Interviewer: How does a binder grip a surface where greasy side chains lie among exposed backbone groups and acidic residues? That is the problem at this site on a bacterial nucleotidyltransferase family protein, and the binder is a nanobody.

The target sequence is: MNQTAAIVLAAGASRRLGQPKQALLHVGEPLLLRAARLARAAGAEPVIVVLGAYAAQLRPLLAGETVQIVENPDWEAGMGSSIRCGMAALPDTCEAVLFLVVDQPGLSVTHLQALLQATSGPYSMAASAYGQKLGVPAVFTARHFAALRTHEGPNGARQLLRSLPEQVARVPFPEGAWDIDRPEDLDRLSP

The starting nanobody is: QVQLVESGGGLVRTGGSLRLSCAASGSISSFNAFKWYRQAPGLQREWIATIYSRVFAKYASSVEGRFTGSRENEETVYLYLNNLEPEDTAVYYCEVYLILEAESYWGQGTQVTVSS

Predicted starting complex, target first:
Amino acid sequence: MNQTAAIVLAAGASRRLGQPKQALLHVGEPLLLRAARLARAAGAEPVIVVLGAYAAQLRPLLAGETVQIVENPDWEAGMGSSIRCGMAALPDTCEAVLFLVVDQPGLSVTHLQALLQATSGPYSMAASAYGQKLGVPAVFTARHFAALRTHEGPNGARQLLRSLPEQVARVPFPEGAWDIDRPEDLDRLSP
Amino acid sequence: QVQLVESGGGLVRTGGSLRLSCAASGSISSFNAFKWYRQAPGLQREWIATIYSRVFAKYASSVEGRFTGSRENEETVYLYLNNLEPEDTAVYYCEVYLILEAESYWGQGTQVTVSS
Repeated sequence: MNQTAAIVLAAGASRRLGQPKQALLHVGEPLLLRAARLARAAGAEPVIVVLGAYAAQLRPLLAGETVQIVENPDWEAGMGSSIRCGMAALPDTCEAVLFLVVDQPGLSVTHLQALLQATSGPYSMAASAYGQKLGVPAVFTARHFAALRTHEGPNGARQLLRSLPEQVARVPFPEGAWDIDRPEDLDRLSP
Repeated sequence: QVQLVESGGGLVRTGGSLRLSCAASGSISSFNAFKWYRQAPGLQREWIATIYSRVFAKYASSVEGRFTGSRENEETVYLYLNNLEPEDTAVYYCEVYLILEAESYWGQGTQVTVSS
């Protein structure tokens, strides 16, 4: 595989949870560091971390990590602004980009590897499938970079996935339906 | 006000071991990370370990495999220094980073001297 970057979307405020989910521990590891580690272990390079609401709090946790940090001052506008922010840091040599979030404790290197391998033949994109729904983590090849750089609205890249369904490889990820969003979701973590 | 106290430094022979401790006093939030640094005479301060939890820590390549961090509780961590060499001679510093407050507190350091 040629160069595939990862963009870890970590700019959100965790409003319904009431604390920065990026710093919550799973198996003793902060979710933010876990997401970056899994992306690297799956073969993504570089790993770009997009911070926003908690940028000042989270940047010191990434000290010493082999990641590129970008701060999105417009994080309140929604996921689309964070995608554009991460895409602006993407090296010109990348042929694909992997997007992932920090709040899916069921994520594995195996699932990420499956997504990265699925973009071949007719498939210019690969997405995690939750039954009939598609979402992140997801991989987009370079033909989609212009759309990702100009995407507007709060939905992230979901609209792009829906616009060309025959070009999307669907990789089952039922474990990803259980994300960390509200206080009761904390039971899914092993701190 | 958070105060950190490092202890456990001393003089040891090459190949020896020490346990450093770092204890915070006062109230600190549970969202924190402890970091260890060292500074040899005439050199810049070097990061050597970050301890996030009882089971997860990260180390600089210069000490990986020889140094082990552990977390006793929210306010106390240890750094086990094994197979010490004269090049490990330095003042060892502890920092606690309080994530929600975005604030760091530092100890005054503990001297480790490794003799031939």

Designer: The site combines helices and loops, and any polar group covered there gives up water and needs something in return. The structures and binding effects here are a computer model's presumably sensible guesses, and none is a measurement. Residues are numbered sequentially along each chain, without an antibody numbering scheme. Each step tests a mutation against the incumbent, the best design so far.

Interviewer: What does isoleucine do in place of Leu100, in the binder's CDR3 loop?

Designer: The expected binding is about the same, so the incumbent stays. Either side chain rests against the target's Pro20. They are equally large and similarly greasy, and this contact seems indifferent to where the chain branches.

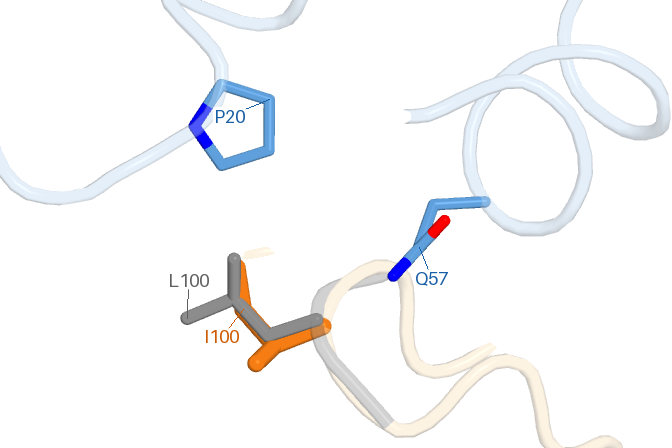
Isoleucine in place of Leu100 near the target's Pro20 and Gln57, with the old side chain gray, the new one orange and target residues blue. Here and below, any dashes link polar atoms that lie close in one sampled model; the text counts only contacts that most of the models share.

Interviewer: And isoleucine in place of Ala102, in the same loop?

Designer: That is expected to be a weaker binder, and Ala102 stays. Alanine already touches Gln57 on a target helix, and isoleucine finds no further partner. The extra bulk may be hard to accommodate, though the contacts alone do not show why.

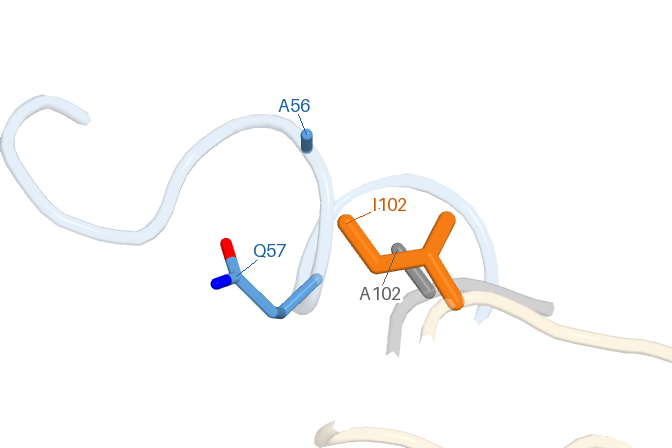
Isoleucine in place of Ala102, with the target's Ala56 and Gln57.

Interviewer: What about arginine in place of Lys58, in CDR2?

Designer: A stronger binder is expected, and it becomes the incumbent. Both residues form a salt bridge with the target's Glu65. Arginine spreads its charge over a flat group with several hydrogen bond donors, which plausibly suits the carboxylate better. The gain comes even though the binder's Phe31 loses touch with the target's Leu24.

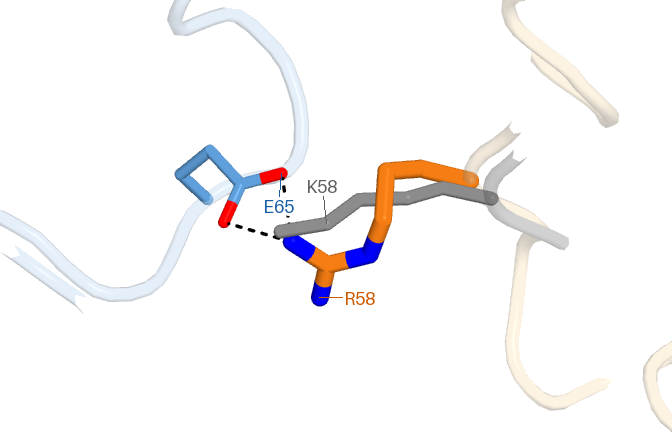
Arginine in place of Lys58, with the target's Glu65.

Interviewer: Staying in CDR2, how does tyrosine fare in place of Ser53?

Designer: It is expected to be a far weaker binder, so serine remains. Ser53 nestles against the target's Gly28 and hydrogen bonds to its backbone. Glycine allows a very close approach, which may leave no room for a ring. That is only an inference, because the tyrosine variant has no reliably predicted placement.

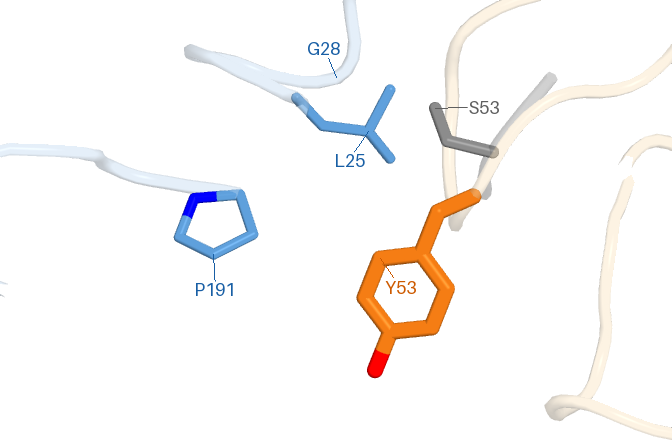
Tyrosine in place of Ser53, with the target's Leu25, Gly28 and Pro191.

Interviewer: Next door, what follows from isoleucine in place of Tyr52?

Designer: We expect a weaker binder and keep the tyrosine. It lies against the target's Pro30 and Leu33 and hydrogen bonds to the backbone of Leu61, whereas isoleucine retains only Pro30. Elsewhere, the binder's Val55 gains contact with the target's Gly28 as Phe56 loses it, and the binder's Tyr97 parts from Leu61. The shorter side chain seems unable to span this hydrophobic patch.

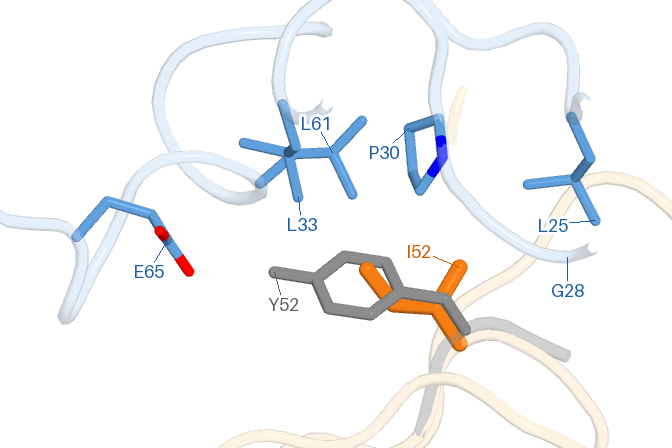
Isoleucine in place of Tyr52, with the target's Leu25, Gly28, Pro30, Leu33, Leu61 and Glu65.

Interviewer: Suppose glutamate goes in place of Ser53.

Designer: The expectation is a much weaker binder, and the incumbent holds. Again the prediction cannot place the variant with confidence. Glutamate is longer than serine, and its carboxylate cannot donate a hydrogen bond, so it may be a poor match for the backbone at the target's Gly28.

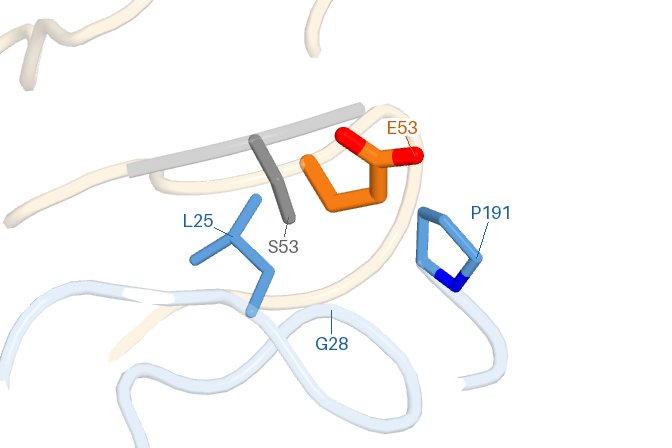
Glutamate in place of Ser53, with the target's Leu25, Gly28 and Pro191.

Interviewer: What happens with leucine in place of Ala102?

Designer: This too is expected to be a weaker binder, and it is set aside. Leucine touches the target's Ala56 as well as Gln57, but the binder's Tyr97 loses its hydrogen bond to the Ala56 backbone. As with isoleucine, I infer that a larger side chain fits awkwardly against this helix, even when it touches more of it.

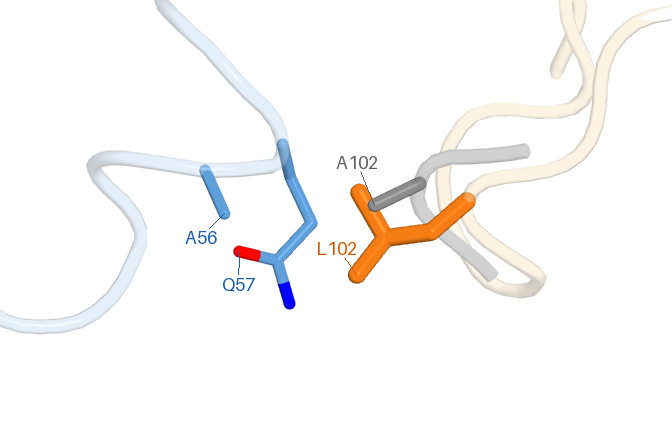
Leucine in place of Ala102, with the target's Ala56 and Gln57.

Interviewer: And tyrosine in place of Arg58?

Designer: It gives what is expected to be a much weaker binder, so arginine stays. The salt bridge with the target's Glu65 disappears, and tyrosine only grazes that residue. The binder's Phe31 regains the target's Leu24, but that apparently does little to offset the missing charge pair.

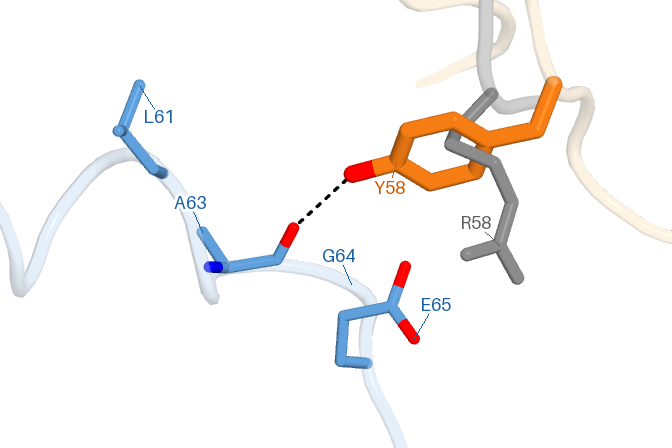
Tyrosine in place of Arg58, with the target's Leu61, Ala63, Gly64 and Glu65.

Interviewer: How about phenylalanine in place of Tyr52?

Designer: This one is expected to be a stronger binder and takes over as the incumbent, carrying Arg58 with it. The ring keeps the target's Pro30 and Leu33, and trades the backbone hydrogen bond to Leu61 for nonpolar contact with that residue. The hydroxyl perhaps never repaid the cost of leaving water. Taken with the isoleucine result, this suggests that the ring's reach and shape are what matter.

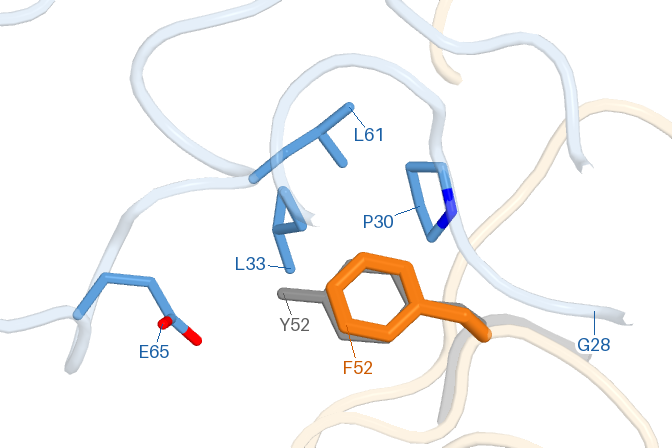
Phenylalanine in place of Tyr52, with the target's Gly28, Pro30, Leu33, Leu61 and Glu65.

Interviewer: In CDR3, what comes of phenylalanine in place of Tyr97?

Designer: Again we expect a stronger binder, and Phe97 joins Phe52 and Arg58 in the incumbent. Tyrosine hydrogen bonds to the backbone of the target's Ala56 and Gln57. Phenylalanine gives that up but still lies across Gln57, Pro60 and Leu61, while the binder's Ala102 gains contact with Ala56. Backbone groups in a helix are often already hydrogen bonded, so the hydroxyl may have added little, and removing it may let the loop settle closer.

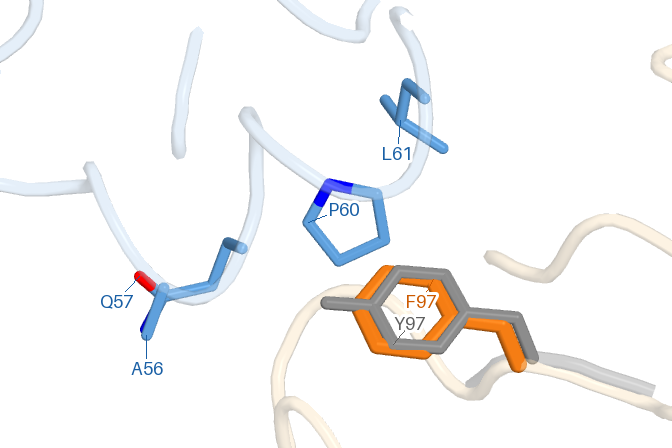
Phenylalanine in place of Tyr97, with the target's Ala56, Gln57, Pro60 and Leu61.

Interviewer: On this new background, what does isoleucine do in place of Ala102?

Designer: Now it is expected to be a far weaker binder, and alanine is retained. Both side chains touch the target's Ala56 and Gln57, so the contacts do not explain the drop. Crowding is a plausible reading, since every enlargement tried here fares worse.

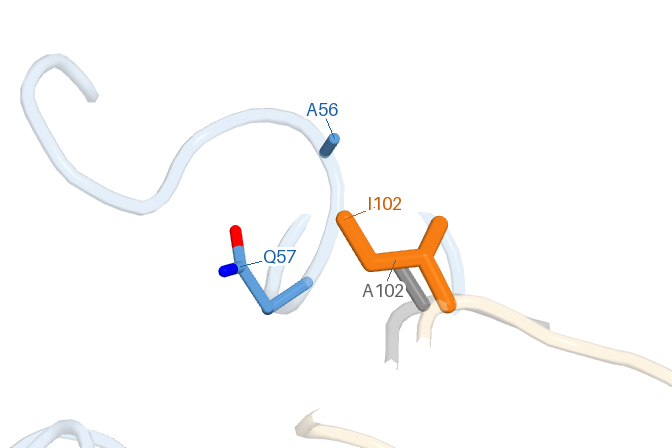
Isoleucine in place of Ala102, with the target's Ala56 and Gln57.

Interviewer: What is the result of leucine in place of Arg58?

Designer: A weaker binder is expected, which leaves the incumbent unchanged. By now arginine both leans against the target's Glu65 and forms the salt bridge. Leucine keeps the touch but has no charge to offer. Both neutral replacements lose ground, which points to the value of a positive partner for that glutamate.

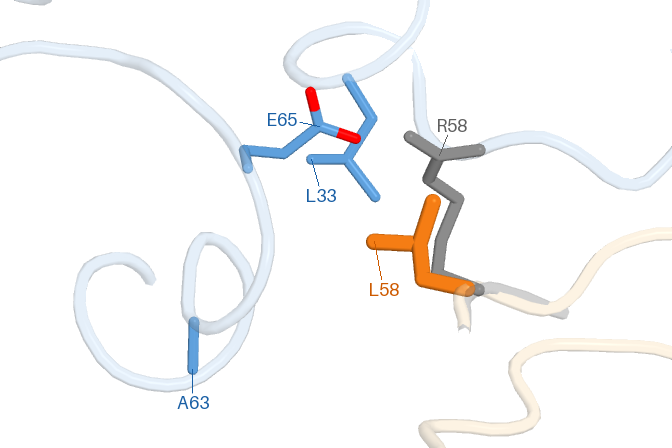
Leucine in place of Arg58, with the target's Leu33, Ala63 and Glu65.

Interviewer: Turning to CDR1, what about isoleucine in place of Lys35?

Designer: We expect a weaker binder, so lysine stays. Lys35 hydrogen bonds to the backbone of the target's Pro60, which isoleucine hardly reaches. The binder's framework residue Trp47 picks up the target's Ala63, while its Ile99 loses the target's Ala23. A long hydrogen bond donor seems useful here, although the lost bond cannot be separated from those shifts.

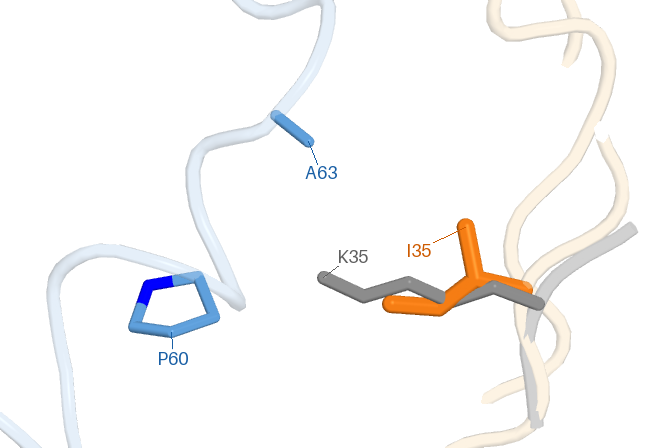
Isoleucine in place of Lys35, with the target's Pro60 and Ala63.

Interviewer: And leucine in place of Ser53?

Designer: That is expected to be a much weaker binder, and it is not kept. Once more there is no trustworthy placement to inspect. Aromatic, acidic and aliphatic replacements all fare badly, and all are larger than serine. Limited room at the target's Gly28 would fit, as would a need for serine's particular hydrogen bond.

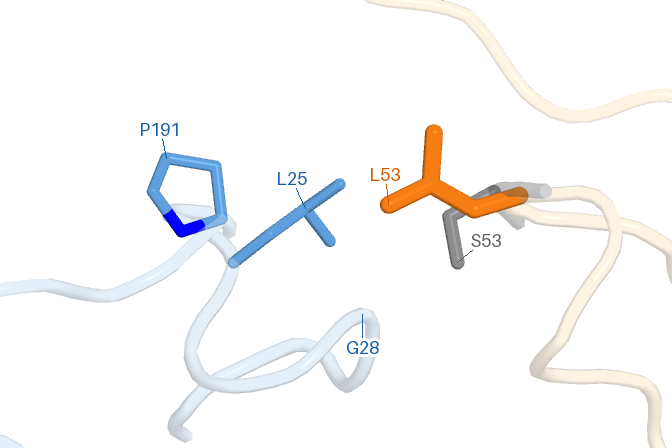
Leucine in place of Ser53, with the target's Leu25, Gly28 and Pro191.

Interviewer: What does asparagine do in place of Phe56, in CDR2?

Designer: A far weaker binder is the expectation, so the ring stays. Phenylalanine covers the target's Gly28, Glu29 and Pro30. Asparagine adds a hydrogen bond to the backbone of the target's Val27 but loses Pro30, and the binder's Phe52 loses Leu61. The binder's Arg58 gains a salt bridge with Glu29, yet also comes near the target's similarly charged Arg37. The new polar contacts apparently cannot make up for these changes.

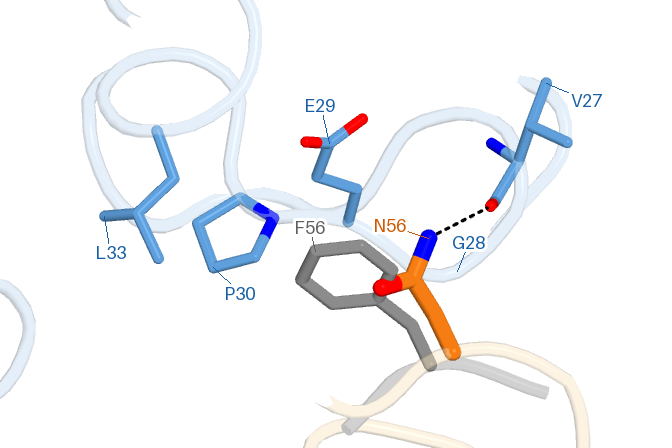
Asparagine in place of Phe56, with the target's Val27, Gly28, Glu29, Pro30 and Leu33.

Interviewer: And leucine in place of Phe56?

Designer: It is also expected to be a far weaker binder, and the incumbent stands. Leucine keeps the target's Gly28 and Glu29 but misses Pro30. The binder's Arg58 again pairs with Glu29 and approaches Arg37, and its Phe31 regains the target's Leu24. Greasiness alone seems insufficient. The broad ring probably matters for covering the proline, and perhaps for keeping Arg58 in position.

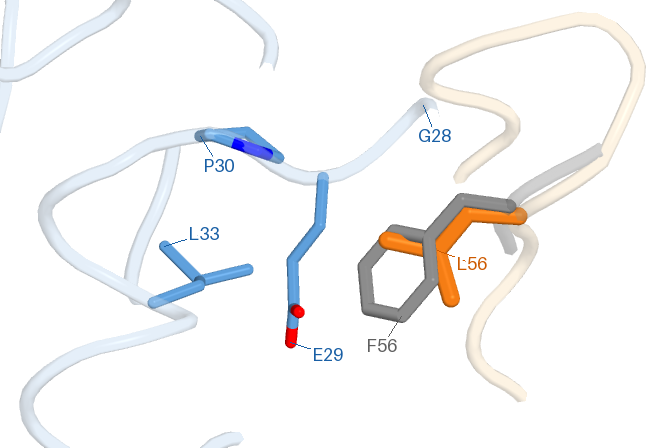
Leucine in place of Phe56, with the target's Gly28, Glu29, Pro30 and Leu33.

Interviewer: Which design comes out best overall?

Designer: The one with arginine in place of Lys58 and phenylalanine in place of both Tyr52 and Tyr97. It is expected to be a far stronger binder than the starting nanobody, and its interface is predicted with confidence.

Its sequence is: QVQLVESGGGLVRTGGSLRLSCAASGSISSFNAFKWYRQAPGLQREWIATIFSRVFARYASSVEGRFTGSRENEETVYLYLNNLEPEDTAVYYCEVFLILEAESYWGQGTQVTVSS

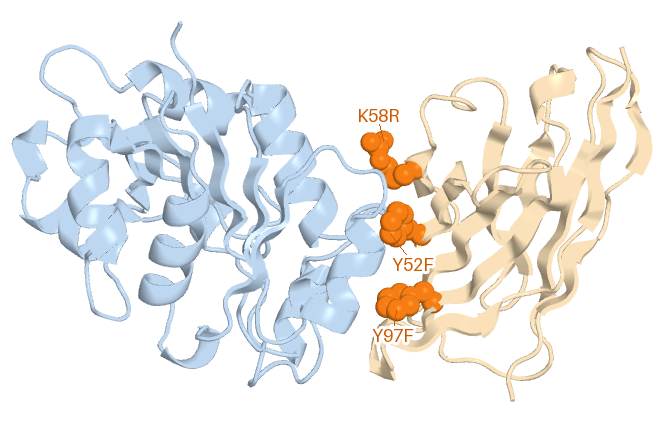
The whole final complex, with the target pale blue, the binder pale orange and the side chains that differ from the start as orange spheres.

Interviewer: So what does this target want from a binder?

Designer: The predictions favor aromatic rings over its nonpolar surface. The binder's Phe52 covers the target's Pro30, Leu33 and Leu61, Phe56 covers Gly28 through Pro30, and Phe97 covers Gln57, Pro60 and Leu61. At binder positions 52 and 97, phenylalanine is preferred to tyrosine, even at the cost of hydrogen bonds.

They also favor specific polar partners: the binder's Arg58 for the target's Glu65, Lys35 for the Pro60 backbone, and Ser53 for the Gly28 backbone. Binder position 102 does best with a small alanine, while position 100 accepts leucine or isoleucine against the target's Pro20. The changes they disfavor are added bulk at 53 or 102, smaller nonaromatic side chains at 52 or 56, and loss of the positive side chains at 35 or 58.